# Mutating a nanobody against coenzyme PQQ synthesis protein D

The target was coenzyme PQQ synthesis protein D from Calidithermus.

Target sequence: MMEHTLDLLRQRPTLIEHAVINEDESGAITVLNPVTGKVFVINDVGRRVLELSDGNRSLEQIIVAVCEEFAQADPDLVRRDVQDFVAGCLAAQLLQA

Starting nanobody (numbered sequentially, not by an antibody scheme): QVQLQESGGGLVQAGGSLRLSCAASGRSLSDYIMGWFRQAPGKEREFVAAVTWSGRTLYNADSVKGRFTISRDNAKNTVSLQMNSLKPEDTAVYYCAAVYLIDRFYGDFDYWGQGTQVTVSS

Predicted starting complex, target first:
Amino acid sequence: MMEHTLDLLRQRPTLIEHAVINEDESGAITVLNPVTGKVFVINDVGRRVLELSDGNRSLEQIIVAVCEEFAQADPDLVRRDVQDFVAGCLAAQLLQA
Amino acid sequence: QVQLQESGGGLVQAGGSLRLSCAASGRSLSDYIMGWFRQAPGKEREFVAAVTWSGRTLYNADSVKGRFTISRDNAKNTVSLQMNSLKPEDTAVYYCAAVYLIDRFYGDFDYWGQGTQVTVSS
Repeated sequence: MMEHTLDLLRQRPTLIEHAVINEDESGAITVLNPVTGKVFVINDVGRRVLELSDGNRSLEQIIVAVCEEFAQADPDLVRRDVQDFVAGCLAAQLLQA
Repeated sequence: QVQLQESGGGLVQAGGSLRLSCAASGRSLSDYIMGWFRQAPGKEREFVAAVTWSGRTLYNADSVKGRFTISRDNAKNTVSLQMNSLKPEDTAVYYCAAVYLIDRFYGDFDYWGQGTQVTVSS
């Protein structure tokens, strides 16, 4: 379990090219894998995670960047939630690593 | 916590209209983003539409754009799907579903109704 978590932090996730993203002016966003039908609803933090997921950054680097950009948020919660989100997106085939 | 129940399904001729309703109990829907999904026999479940907390359309599938409108009435604790210009390929079980996103930056549709059958005859 702990070894698996460290492996995740080193992965360099990339958003799939065929993801369908819809955004509302209120800041709510859907991210859909049209092949699998899996969908997440996300906010500005989630959008930023996906934008940074371009294959050039480890998940650890993404977490650091998000914590810096959203400094008003609790960094321990951000770290946990970003890890859970990226793991969920990998399982949903919205992210590849 | 939140419990969802769909109604308004039935048999309708192609070109006709139906209005589905989803009533919530246990919790107010005002904190939830609401969506509709459908599943035809032998097919994967399809995401059809979603509506924000304030009632703005967040998503419409290409297959239903211009024909289906999602709306919500937080005072009545309901969400609706107006379905116009129905086609036989719209035949499916329709599910309403909800996402709680207030204290997190992402969520899955974790809360589901039991579904209502819509059958569109040619």

All structures and binding effects described here were computed, not measured.

1. Y106K, in the nanobody's CDR3, ranked far worse than its parent, the starting design. The tyrosine had rested against the target's F40, I42, D84 and F85, a mostly hydrophobic patch where a strand meets a helix. With lysine, the complex could not be modelled reliably. A flexible, charged chain is probably a poor substitute for a ring here, even with the target's acidic D84 nearby.

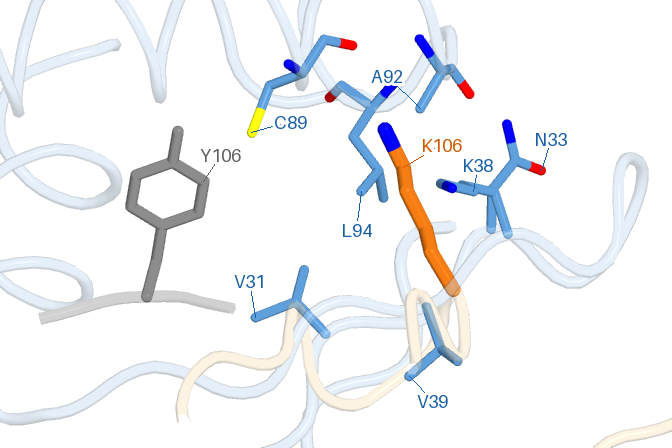
Y106K laid onto the parent's pose, with the old side chain in gray, the new one in orange and target residues, including K38, V39 and L94, in blue. The close-ups each come from a single predicted structure, whose polar contacts are dashed; the description keeps to bonds found in a majority of the models.

2. Y59W, in CDR2, sharply decreased predicted affinity. The tyrosine had touched the target's N22 and L32. Tryptophan kept L32 but traded N22 for V20, and the neighbouring binder residue L58 lost contact with the target's E23. The larger ring may have nudged this edge of the interface out of place.

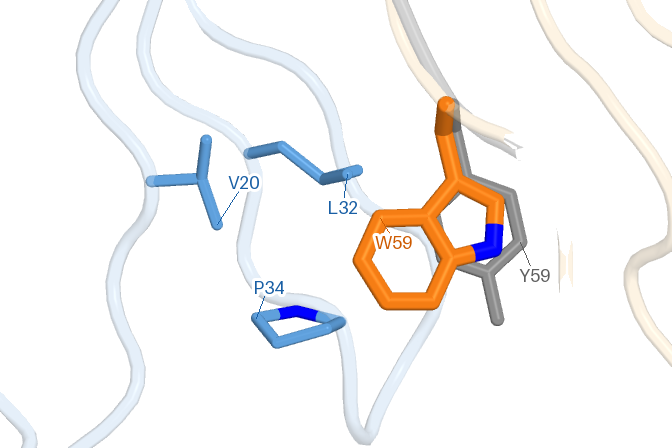
Y59W near the target's V20, L32 and P34, with the parent laid onto the mutant's pose.

3. With Y106W, predicted affinity increased greatly, and this mutant became the parent. Tryptophan lay against the target's F40, D84 and F85, as tyrosine had, although the I42 contact dropped out in this model. Since it gained no new partners, the likely advantage was a better fit to the existing ones: a broad indole can cover more of a phenylalanine-rich surface than a tyrosine ring can.

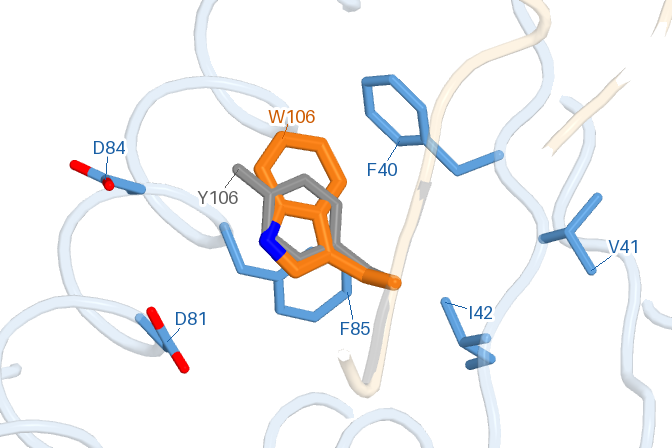
Y106W beside the target's F40, I42, D84 and F85.

4. I33M, in CDR1, ranked far below the parent. Both side chains reached the target's V41, and the only loss elsewhere was the snug contact between the binder's R56 and the target's D24. Those contacts do little to explain so large a drop. Perhaps the compact, branched isoleucine holds its place better than a long, flexible methionine.

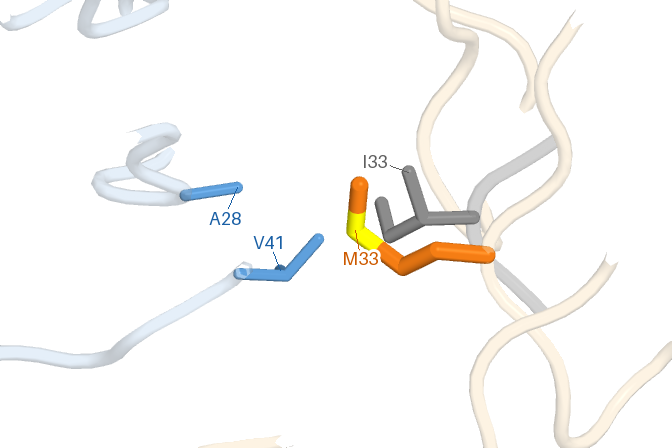
I33M with the target's A28 and V41.

5. F105D, in CDR3, brought a large decrease in predicted affinity. The phenylalanine had nestled among the target's helical residues V45, G46, D81, V82 and F85, while its backbone formed a hydrogen bond with that of the target's N43. The mutant adopted a different pose, in which aspartate made only a backbone hydrogen bond to the target's V41. A short acid seems ill suited to a largely nonpolar pocket that already has D81 beside it.

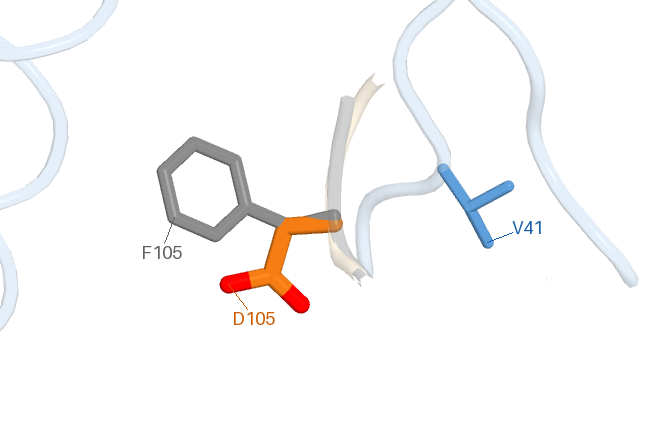
F105D and the target's V41, with the parent laid onto the mutant's pose.

6. F105H also ranked far worse. Histidine preserved the backbone bond to the target's N43, added another hydrogen bond to that residue, and touched the target's V45 and D81. However, it lost phenylalanine's contacts with G46, V82 and F85. The extra polar bond apparently could not make up for leaving the hydrophobic part of the pocket unfilled.

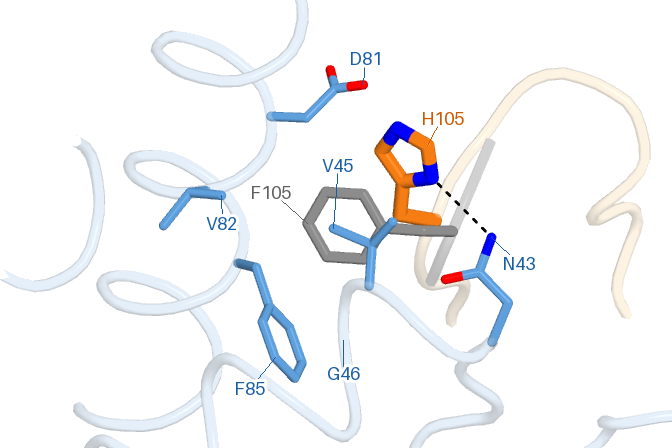
F105H among the target's N43, V45, G46, D81, V82 and F85.

7. Predicted affinity fell steeply with T52E, in CDR2. Threonine had sat against the target's D24, whereas glutamate leaned on S26. The binder's F105 gained a contact with the target's N43, but its I33 lost the target's V41 and its R56 no longer lay against D24. This stretch of the target, E23 through E25, is strongly acidic, so a longer, negatively charged side chain plausibly brought both crowding and repulsion.

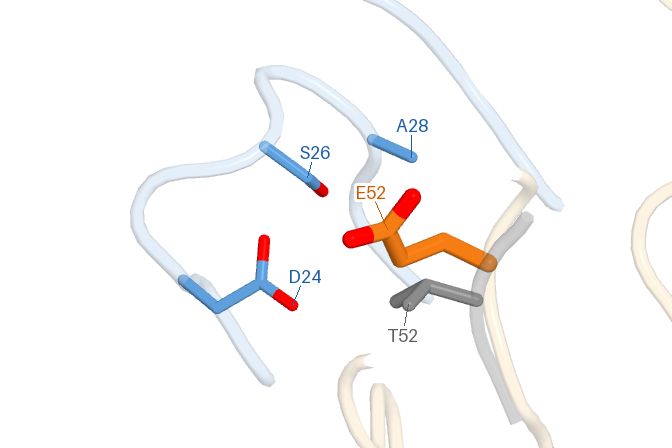
T52E next to the target's D24, S26 and A28.

8. T52G ranked better and was carried forward alongside Y106W as the new parent. Glycine only grazed the target's D24, and the binder's R56 again lost its close fit against that residue, but the binder's I33 now reached the target's A28. Removing the side chain may have let the surfaces settle closer together. Taken with the glutamate result, this suggests that free space matters more here than a direct contact.

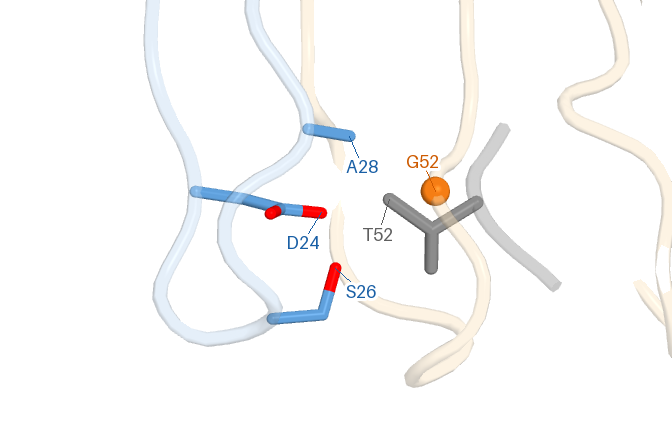
T52G with the target's D24, S26 and A28.

9. W106G decreased predicted affinity. In the current parent, tryptophan covered the target's F40, I42, D84 and F85, while glycine merely brushed F40, V41, I42 and F85. The binder's R104 gained a backbone hydrogen bond to the target's N43, but its F105 slipped away from the target's G46. The ring probably both buried hydrophobic surface and helped seat its neighbour.

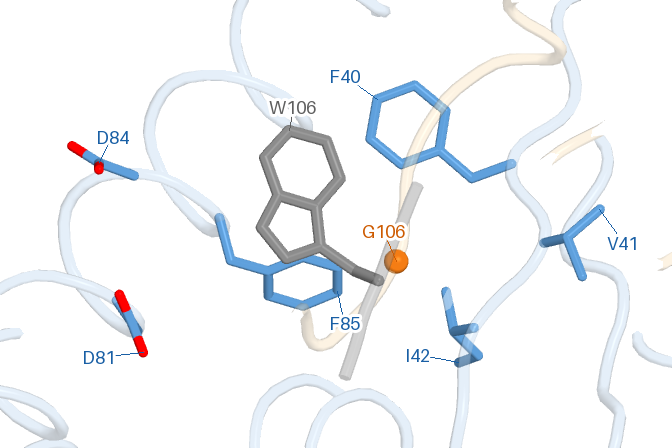
W106G facing the target's F40, V41, I42, D84 and F85.

10. Y59F left the ranking about the same, and the parent was retained. By this stage the tyrosine touched only the target's L32, and phenylalanine did likewise. The hydroxyl therefore seemed dispensable. Given the earlier result with tryptophan, ring size appeared to be the more important property.

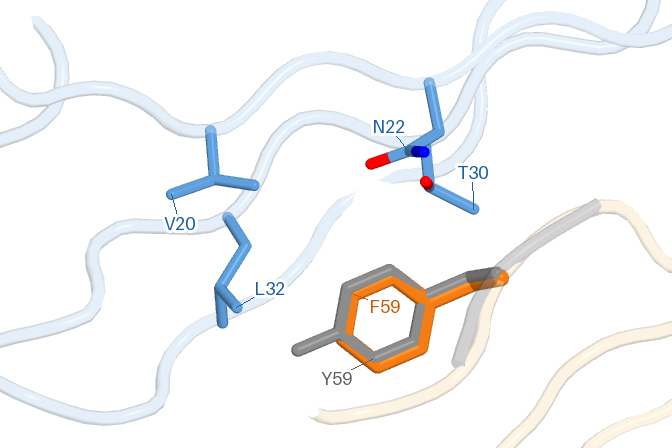
Y59F near the target's V20, N22, T30 and L32.

11. The CDR3 mutant L101P ranked much worse. Leucine had pressed against the target's V41 and I42, but proline made no lasting contact. The binder's I33 also lost the target's A28, and its L58 lost the target's E23. Proline has less reach and restricts the backbone, so it may have reshaped the loop as well as removing a hydrophobic contact.

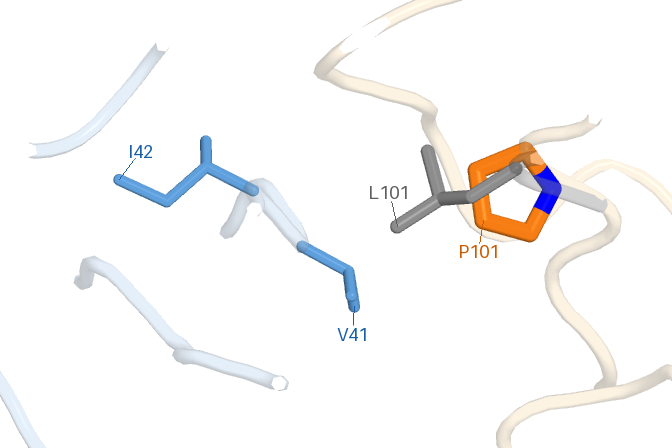
L101P with the target's V41 and I42.

12. For T57D, in CDR2, the predicted decrease in affinity was large. Threonine had only a glancing contact with the target's D24, yet the mutant yielded no dependable model of the complex. Such a light contact does not explain the result. Added negative charge near the target's acidic stretch is one possibility, and a disturbance of CDR2 itself is another.

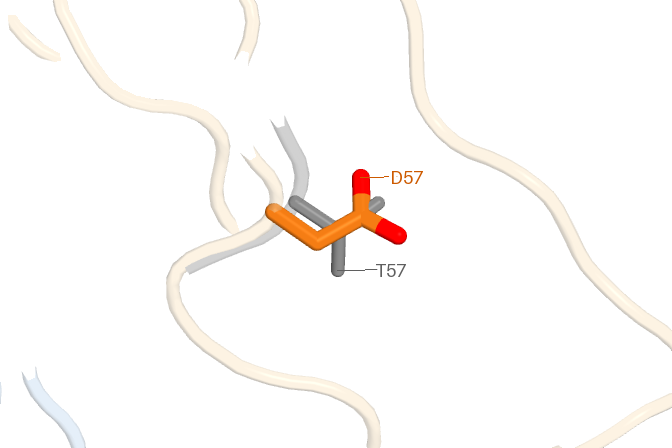
T57D laid onto the parent's pose, with no target residue close enough to be drawn.

13. F105I made no clear difference to predicted affinity and was not carried forward. Isoleucine kept the backbone bond to the target's N43 and the contacts with V45, D81, V82 and F85, exchanging a contact with G46 for one with N43. The binder's R104 also gained a backbone hydrogen bond to N43. Unlike histidine, isoleucine still reached V82 and F85, suggesting that the pocket needs hydrophobic bulk but not necessarily an aromatic ring.

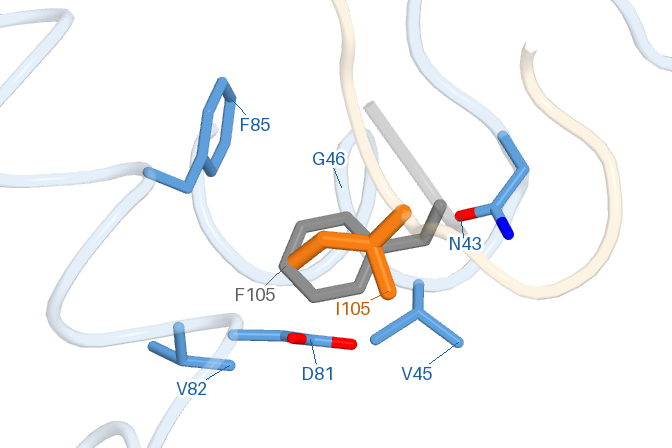
F105I among the target's N43, V45, G46, D81, V82 and F85.

14. F109L, in CDR3, ranked far worse than the parent. Phenylalanine had spanned the target's V39 and V41, and with leucine no convincing binding arrangement emerged. A smaller aliphatic side chain may be unable to bridge those valines or to support the loop in the same shape. The tolerance seen at binder position 105 did not extend to this substitution.

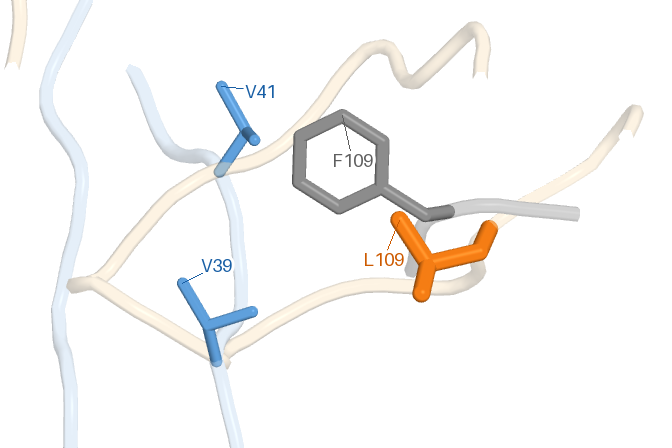
F109L laid onto the parent's pose, beside the target's V39 and V41.

15. F105E lowered predicted affinity sharply. Glutamate lost phenylalanine's pocket contacts and the backbone bond to the target's N43, and only skimmed the target's V41 and I42. Elsewhere, the binder's I33, F37 and L58 lost the target's A28, V39 and E23, respectively. The longer acid failed as aspartate had, which points to charge and polarity as the problem more than length.

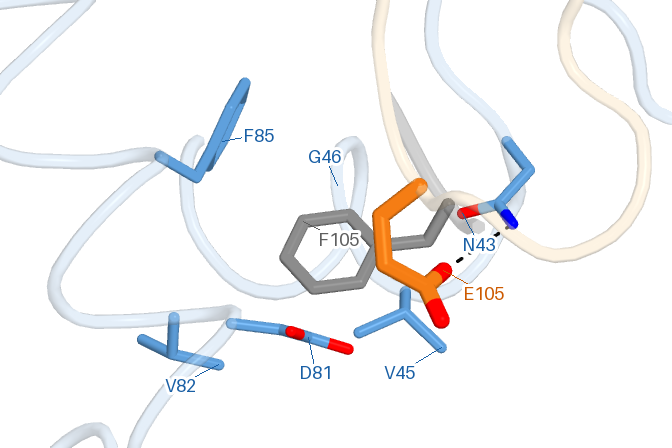
F105E with the target's N43, V45, G46, D81, V82 and F85.

16. W53M, in CDR2, ranked worse. Tryptophan had lain across the target's S26 and A28, whereas methionine found no stable partner, and the binder's I33 lost A28 too. A wide, rigid ring probably suits this turn of small residues better than a narrow, mobile chain does.

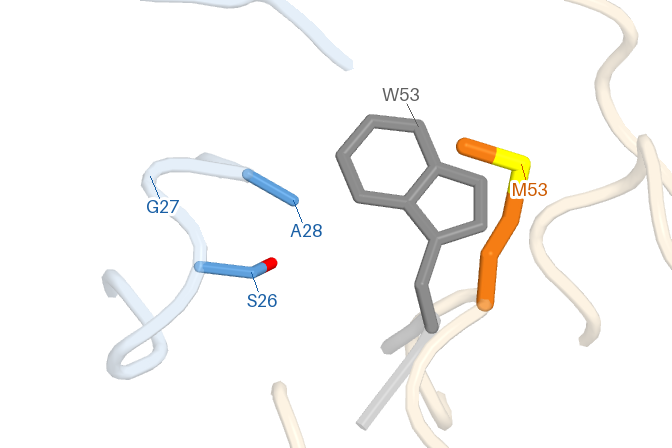
W53M near the target's S26, G27 and A28.

The best design overall was T52G/Y106W. It ranked far better than the starting nanobody, and its interface was predicted with confidence.

Final sequence: QVQLQESGGGLVQAGGSLRLSCAASGRSLSDYIMGWFRQAPGKEREFVAAVGWSGRTLYNADSVKGRFTISRDNAKNTVSLQMNSLKPEDTAVYYCAAVYLIDRFWGDFDYWGQGTQVTVSS

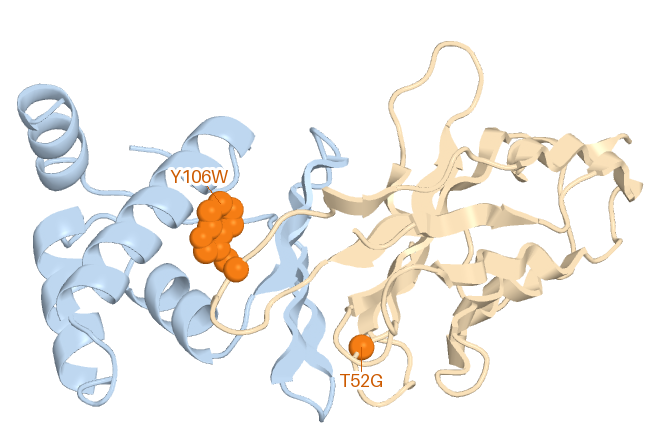
The whole final complex, with the target in pale blue, the binder in pale orange and the mutated positions 52 and 106 as orange spheres.

The predictions favor a binder that covers the target's V39 to I42 strand and the adjoining helices with well-fitted hydrophobic side chains, mostly from CDR3. Binder position 106 did best with tryptophan against the target's F40 and F85. Position 105 accepted phenylalanine or isoleucine in the pocket lined by the target's V45, V82 and F85. Around the target's V41, the binder's I33, L101 and F109 each outranked the replacement tried. Backbone hydrogen bonds from binder positions 105 and 107 to the target's N43 and V41 also featured in the final model.

In CDR2, the predictions favor glycine at 52, tryptophan at 53, and tyrosine or phenylalanine at 59 against the target's L32. The binder's R56 formed a salt bridge to the target's E25, and its F37, F47, L58 and V99 supplied further hydrophobic contacts, though none of these was tested by mutation. On the binder, the models argue against acids at 52 or 57 near the target's acidic stretch, polar or charged residues at 105, lysine or glycine at 106, proline at 101, an oversized ring at 59, and giving up the rings at 53 or 109.